# Edits to a minibinder against a pyruvate kinase alpha/beta domain protein

The binder covered a largely helical surface of a pyruvate kinase alpha/beta domain-containing protein from an uncultured Methanobrevibacter species, where basic side chains surround a small nonpolar patch. All structures were predicted, and every change in binding was computed from those models rather than measured.

Target: MESTIDYTKHTAYKGTIGISDTIARLVIAAVEYSDIKLIVAPTMTGFTARKISNFRPNPIILACCPSKHIAEKVVLNFGVKAVITETFKSMDEMGENIKKIVLKEFDLNKGDLIVITGGFPLGETTSTNSIRIVEI

Starting 93-residue binder: DYDKELEELVEKVWKEFKKAVKKGDLKGLRKLLEELYKELLKLNPDKALELFLRVVSVLIKRWRKEDGPSDEAIDNVVDVIWDLLDEFDEENQ

Predicted structure:
Amino acid sequence: MESTIDYTKHTAYKGTIGISDTIARLVIAAVEYSDIKLIVAPTMTGFTARKISNFRPNPIILACCPSKHIAEKVVLNFGVKAVITETFKSMDEMGENIKKIVLKEFDLNKGDLIVITGGFPLGETTSTNSIRIVEI
Amino acid sequence: DYDKELEELVEKVWKEFKKAVKKGDLKGLRKLLEELYKELLKLNPDKALELFLRVVSVLIKRWRKEDGPSDEAIDNVVDVIWDLLDEFDEENQ
Repeated sequence: MESTIDYTKHTAYKGTIGISDTIARLVIAAVEYSDIKLIVAPTMTGFTARKISNFRPNPIILACCPSKHIAEKVVLNFGVKAVITETFKSMDEMGENIKKIVLKEFDLNKGDLIVITGGFPLGETTSTNSIRIVEI
Repeated sequence: DYDKELEELVEKVWKEFKKAVKKGDLKGLRKLLEELYKELLKLNPDKALELFLRVVSVLIKRWRKEDGPSDEAIDNVVDVIWDLLDEFDEENQ
């Protein structure tokens, strides 16, 4: 079994951590307990992709970015790749576009598991507050 | 063609970049990168931010390859760059 994720990098707080830190830890748990092939982080600012990257997870982190500037920021972080996507209007639209992107651009097959993060409301700079495991 | 000028700028900055990261001198690194951005504004004001990103990506890639820095060292440098990119982006809005 390969080396596992070091959770101690983010344990400085006594009793409260931010929602995005919580979501990043949930993503890492999903990677640890399931055969997750890709981590997908739709992100307006790149912050969630960076938080996940700090855990050094094995799967690639795909950041779905609103602009070239954000995409170029996030790829500086370990294991992050970026695509530029339009702002999604609904969770269904986001899911369908992500499936198309990952099947087309990555070496993935139908039946593979991915984890997708998200934030409500969509299209805002709202912190990531949700996680979805999806079979593609 | 500014690709040649960009390569010369990378080589000029690389020596000072290595000094700063070897010392852990994040203040010096920030100053160096701010000066880099000012130089890029003179070279091409419309693409200065894009060129800045290309240069810092090359610097980090070379640093990882040649010196093998720790994850913490890289994260600290990337944090400085993220802060600068946010500042530069706000100035262009």

The binder faced the target with helices 3 and 4. Each variant was compared with the parent sequence, the best design up to that point. Edited residues belong to the binder, and their contact partners to the target.

## R64F

Arg64, in helix 3, grazed the target's Phe78. With phenylalanine there, the variant scored below the parent sequence. It could not be docked reliably, suggesting that an aromatic ring did not make up for the flexible, polar arginine.

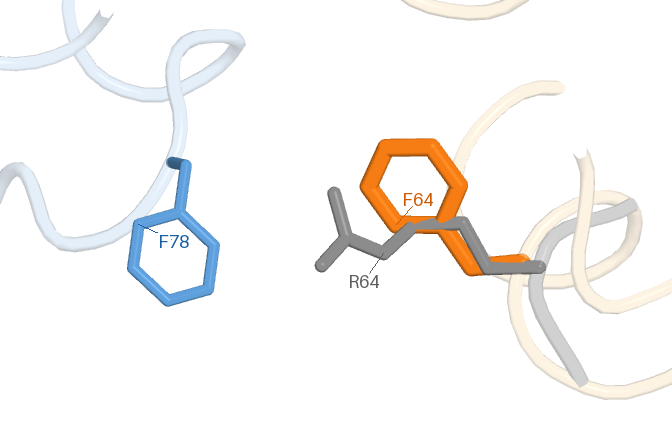
R64F overlaid on the parent pose near Phe78, with the old side chain gray, the new one orange and target residues blue. Throughout, dashed lines are the polar contacts of just the one model drawn; the discussion ignores those that don't recur across predictions.

## L49F + E50R + D71E + L85M

Leu49 and Leu85 rested against the target's His69 and Lys73, while Glu50 and Asp71 formed salt bridges with Lys68 and Arg56. The combination scored lower and had no dependable binding mode. Placing arginine opposite a lysine may have contributed, but no edit was isolated.

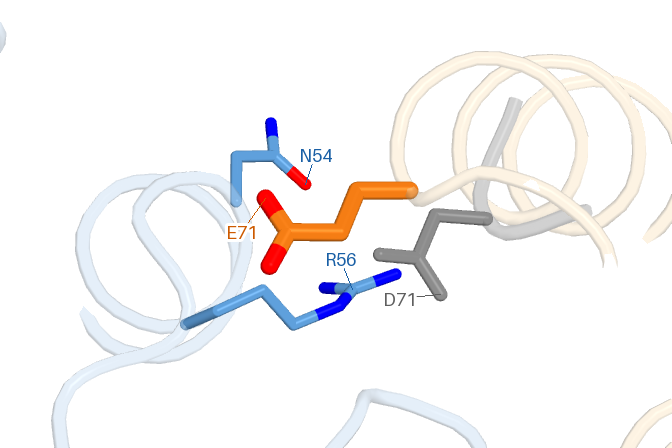
D71E beside the target's Asn54 and Arg56.

## D75E + L85M + D86G + D89Q

In helix 4, Asp75 paired with the target's Arg56, Leu85 and Asp86 met Lys73, and Asp89 brushed His69. This variant fell below the parent sequence, its placement uncertain. Glycine removed a salt bridge partner and tends to loosen helices, either of which could have mattered.

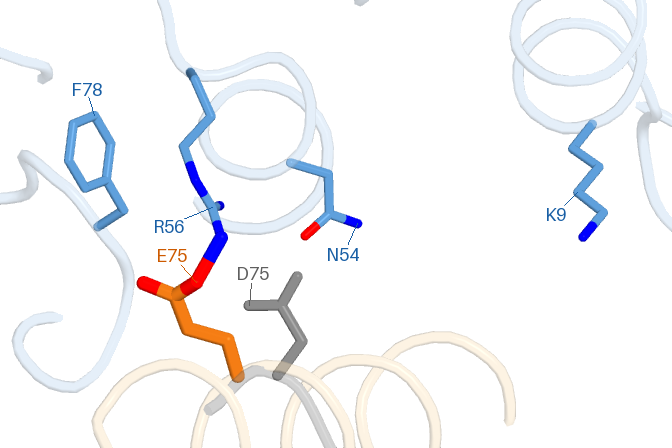
D75E with the target's Lys9, Asn54, Arg56 and Phe78.

## D75N + D79N

Asp75 and Asp79 formed salt bridges with the target's Arg56 and Arg50, respectively. Converting both to amides gave a lower score and no trustworthy complex. Asparagine keeps roughly the shape of aspartate, so the lost charge at one or both sites was the likely cause.

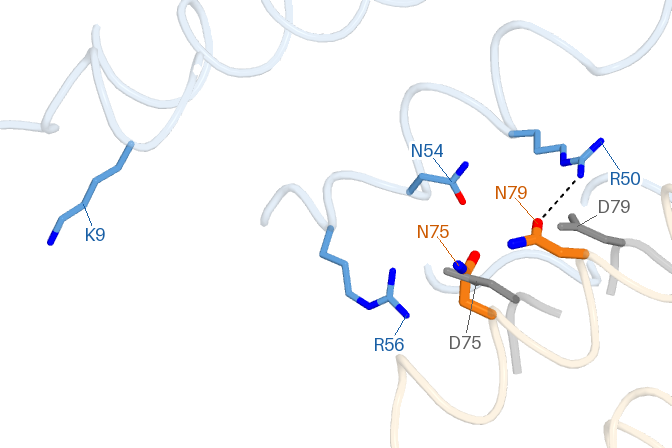
D75N and D79N with the target's Lys9, Arg50, Asn54 and Arg56.

## L53M + I60F

In helix 3, Leu53 lay against the target's Glu72, and Ile60 just reached Leu76. The variant scored about level with the parent sequence and was not kept. Met53 met Lys73 instead and Phe60 settled against Leu76, so these nonpolar replacements appeared tolerated, without a net benefit.

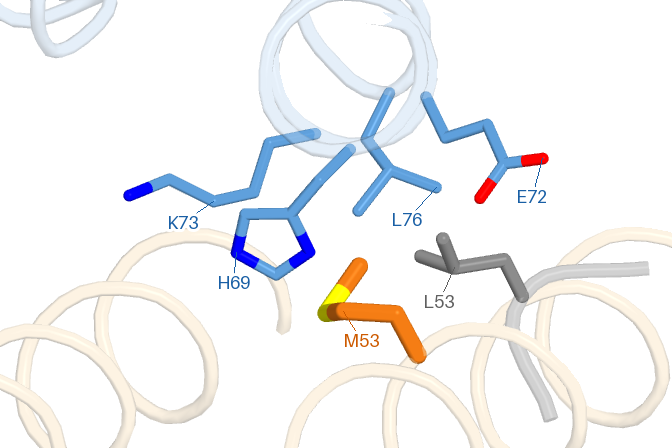
L53M with the target's His69, Glu72, Lys73 and Leu76.

## E50K + D75Y

Glu50 and Asp75 paired with the target's Lys68 and Arg56. Their joint replacement scored below the parent sequence, and docking became unreliable. Both acids were gone and one had become a base, probably a poor match for these positive partners.

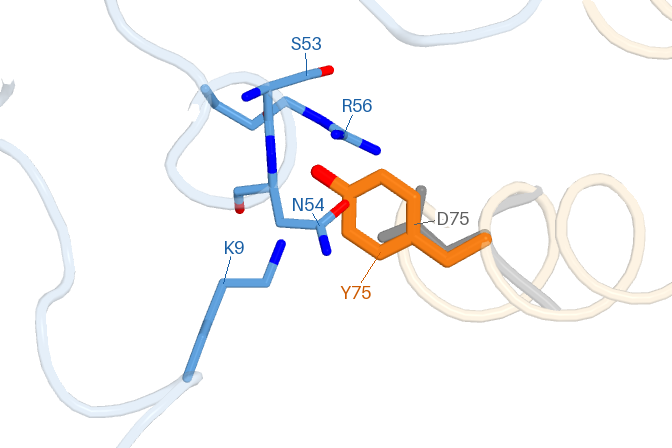
D75Y overlaid on the parent pose near the target's Lys9, Ser53, Asn54 and Arg56.

## K42G + S57L

Lys42, in helix 2, had no lasting target contact, and Ser57, in helix 3, only skimmed the target's Leu76. This variant scored far above the parent sequence and replaced it.

Leu57 now lay against Leu76, as did the binder's Ile81. The binder's Trp82 gained a hydrogen bond to the Lys73 backbone and closer contact with Asn77, while Leu49 lost its contact with His69. Better burial of the nonpolar Leu76 plausibly explained the gain, although Gly42, still without a steady contact, may have acted through the fold.

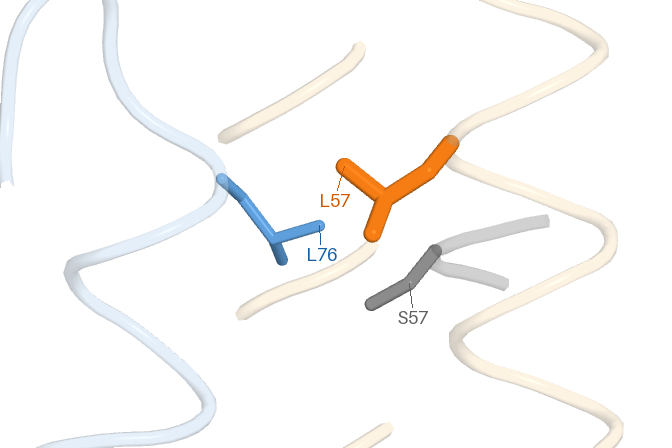
S57L beside the target's Leu76.

## L53E + V78H

Leu53 contacted the target's Glu72, and Val78, in helix 4, contacted Leu76. The pair of edits scored far below the new parent sequence, with no credible docking. Glu53 would face a like charge, and His78 would bring a larger, polar ring to the nonpolar patch; either could have been responsible.

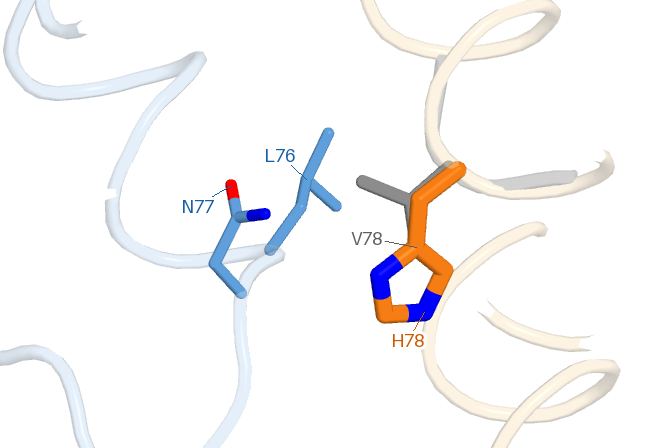
V78H overlaid on the parent pose near the target's Leu76 and Asn77.

## I74M + D75P + D86Y + D89T

Ile74 grazed the target's Arg56, with which Asp75 formed a salt bridge. Asp86 paired with Lys73 and hydrogen-bonded to His69, which Asp89 also touched. The score dropped far below that of the parent sequence, and the pose was unresolved. Besides the lost acids, proline probably distorted helix 4.

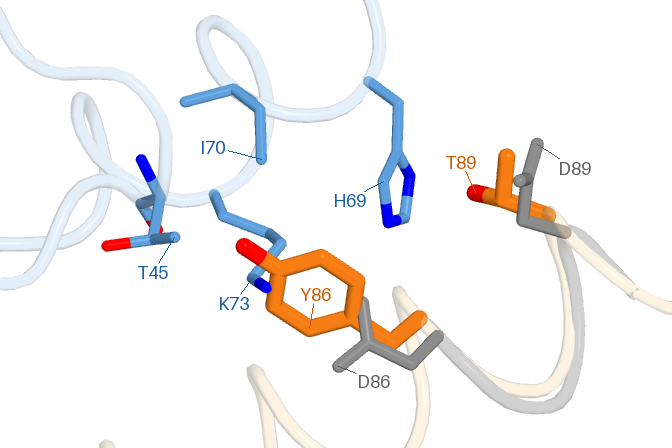
D86Y and D89T overlaid on the parent pose near the target's Thr45, His69, Ile70 and Lys73.

## D71E + D75P + L85K + D86H

Asp71 and Asp75 held the target's Arg56, Leu85 and Asp86 flanked Lys73, and Asp86 also bonded to His69. This variant also scored far lower and could not be placed with confidence. A mid-helix proline and a lysine facing Lys73 were both plausible liabilities.

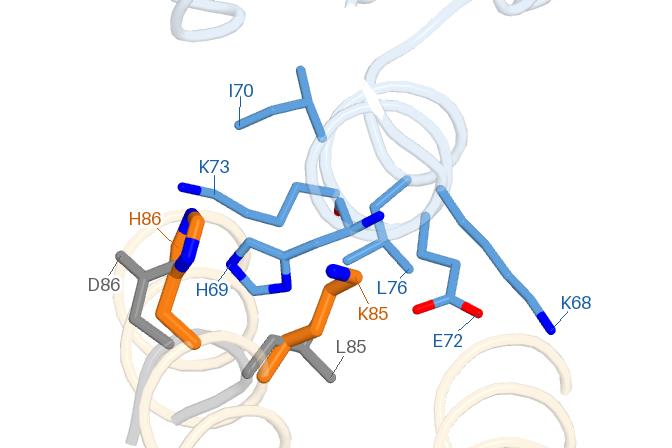
L85K and D86H overlaid on the parent pose near the target's Lys68, His69, Ile70, Glu72, Lys73 and Leu76.

## D71A

Asp71, early in helix 4, lay against the target's Arg56, forming a salt bridge and a backbone hydrogen bond. Alanine alone put the variant far below the parent sequence. No reliable complex remained, suggesting that this carboxylate was a key anchor that the nearby Asp75 could not replace.

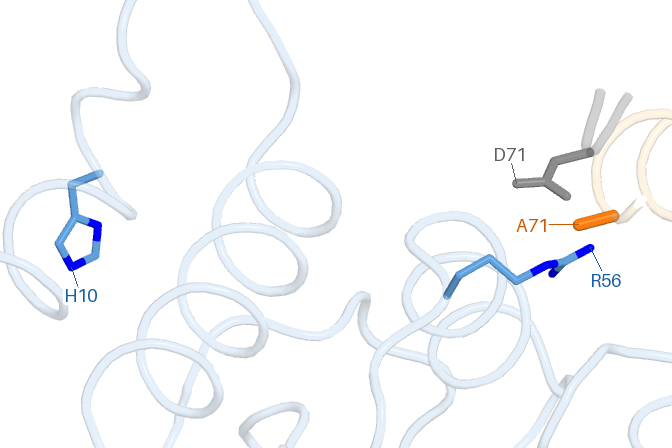
D71A with the target's His10 and Arg56.

## L49A + D75I

Leu49 now made only slight contact with the target's Glu72, while Asp75 still paired with Arg56. The variant scored far lower, leaving its orientation in doubt. Losing the salt bridge seemed the likelier cause, though Leu49 may also have supported the fold.

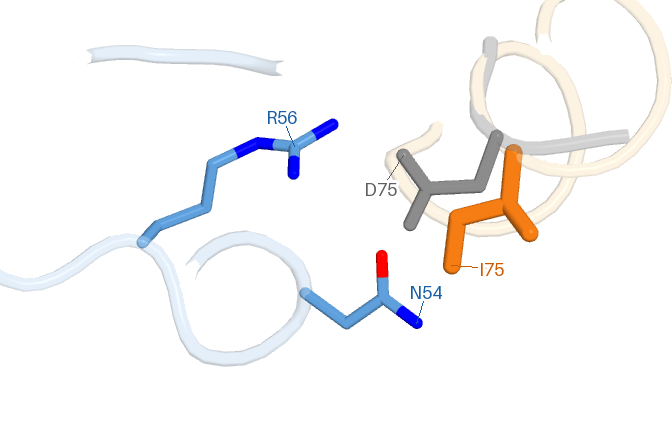
D75I overlaid on the parent pose near the target's Asn54 and Arg56.

## D89N

Asp89, late in helix 4, rested against the target's His69. The asparagine variant scored above the parent sequence and was carried forward. Asn89 kept the same contact, so the contacts did not explain the gain, though they suggested that this site did not need a charge.

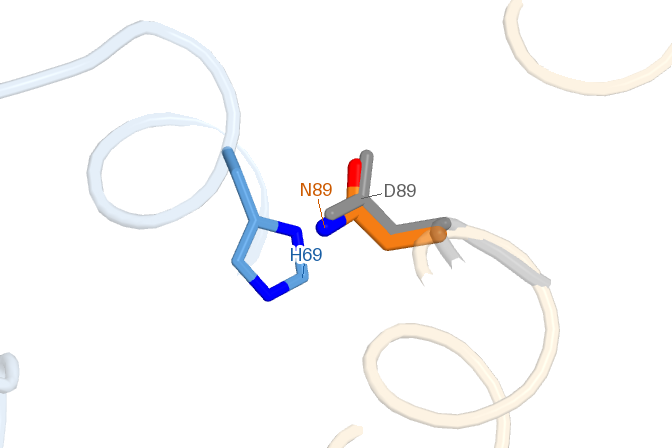
D89N beside the target's His69.

## R64Y + W82Y

Arg64 lightly touched the target's Phe78. Trp82 nestled among Gly46, Arg50, Lys73, Val74 and Asn77, hydrogen-bonding to Asn77 and the Lys73 backbone. With both changed to tyrosine, the variant scored far below the parent sequence and lacked a dependable pose. Tyrosine probably could not reproduce the indole's fit and bonding, but the edit at position 64 may have shared the cost.

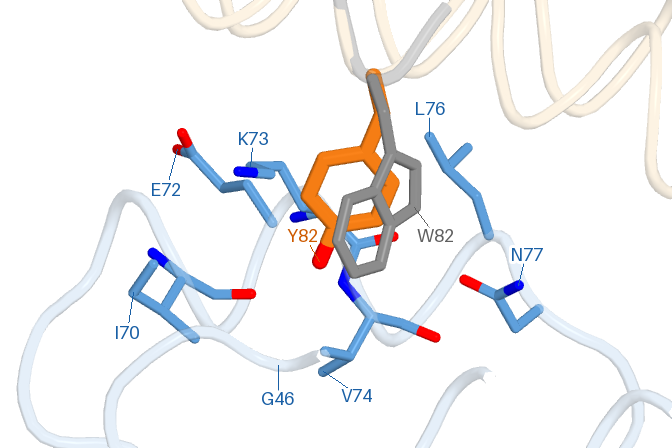
W82Y overlaid on the parent pose near the target's Gly46, Ile70, Glu72, Lys73, Val74, Leu76 and Asn77.

## K15P + L57F + W63F + N89D

Lys15, in helix 1, and Trp63, in helix 3, had no persistent target contacts. Leu57 met the target's Leu76, and Asn89 met His69. Together the edits scored above the parent sequence, and all were kept, including the return to Asp89.

Phe57 only brushed Val75 and Leu76, Asp89 still met His69, and Pro15 and Phe63 made no steady contact. Elsewhere in the binder, Ile60 closed against Leu76, and Arg64 lay against Phe78 and hydrogen-bonded to the Leu76 backbone. Trp82 lost its close packing with Asn77 but kept the hydrogen bond. Helix 3 may have seated better, although no single edit could be credited.

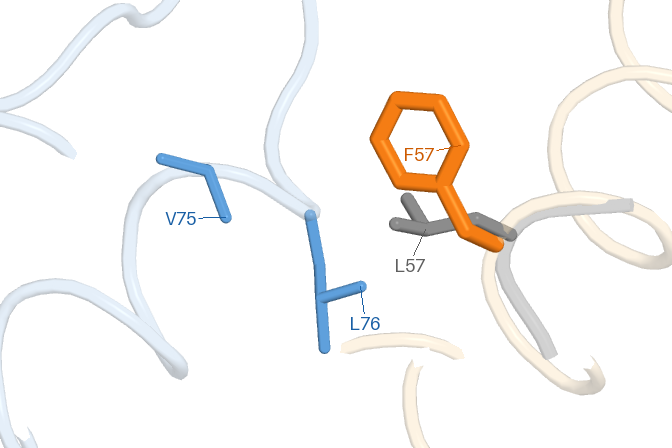
L57F beside the target's Val75 and Leu76.

## L49I + I60L + R64E + W82K

Leu49 grazed the target's Glu72, and Ile60 contacted Leu76. Arg64 engaged Phe78 and the Leu76 backbone, close to the like-charged Arg56, while Trp82 filled its pocket, now including Phe47. The variant scored far below the parent sequence and found no convincing pose. Any relief of repulsion at position 64 was apparently outweighed, perhaps by lysine replacing the indole between Arg50 and Lys73.

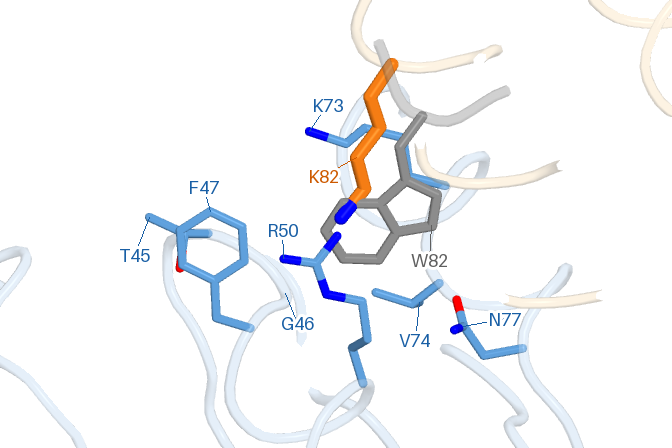
W82K overlaid on the parent pose near the target's Thr45, Gly46, Phe47, Arg50, Lys73, Val74 and Asn77.

## V78Q

Val78 sat against the target's Leu76. Glutamine at this position scored far lower, and the complex could no longer be modelled reliably. As with the earlier histidine, a larger polar side chain probably suited this nonpolar contact poorly.

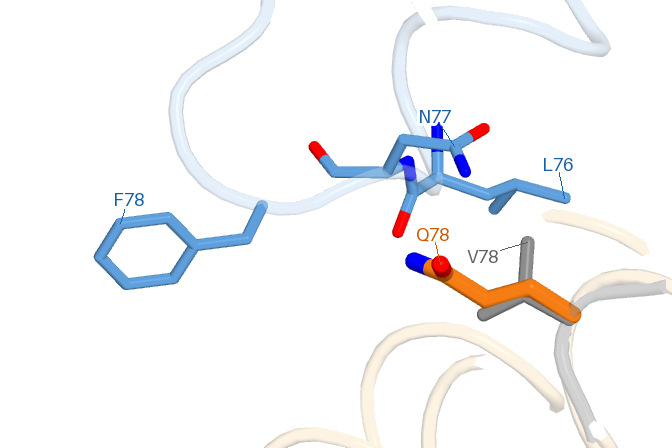
V78Q overlaid on the parent pose near the target's Leu76, Asn77 and Phe78.

## The final design and what the target favored

The best design carried K15P + K42G + S57F + W63F relative to the start. It scored far above the starting sequence, and its interface was predicted with confidence.

Final binder: DYDKELEELVEKVWPEFKKAVKKGDLKGLRKLLEELYKELLGLNPDKALELFLRVVFVLIKRFRKEDGPSDEAIDNVVDVIWDLLDEFDEENQ

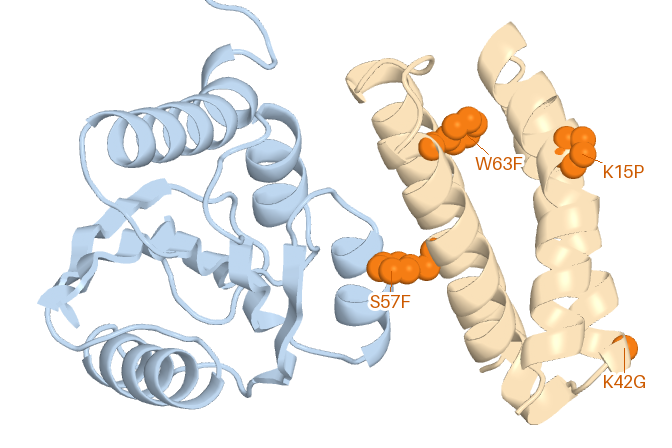
The final complex, with the target pale blue, the binder pale orange and side chains that differ from the start as orange spheres.

The predictions favored a nonpolar cluster around the target's Leu76, built from the binder's Ile60, Val78 and Ile81, with leucine or phenylalanine at position 57. Beside it, they favored tryptophan at position 82, filling the pocket between the target's Arg50 and Lys73, and arginine at position 64, reaching Phe78 and the Leu76 backbone.

Around this core, the models favored binder aspartates facing the target's bases: positions 71 and 75 for Arg56, 79 for Arg50, and 86 for Lys73. The binder's Leu53 and Leu85 added contact with Glu72 and Lys73, while position 89 accepted aspartate or asparagine against His69.

The clearest changes to avoid, each tested alone, were removing the acid at position 71, putting a larger polar residue at 78, and putting phenylalanine at 64. Combined edits also argued, less directly, against replacing Trp82 or the other salt-bridging aspartates, placing like charges opposite each other, and introducing proline into helix 4.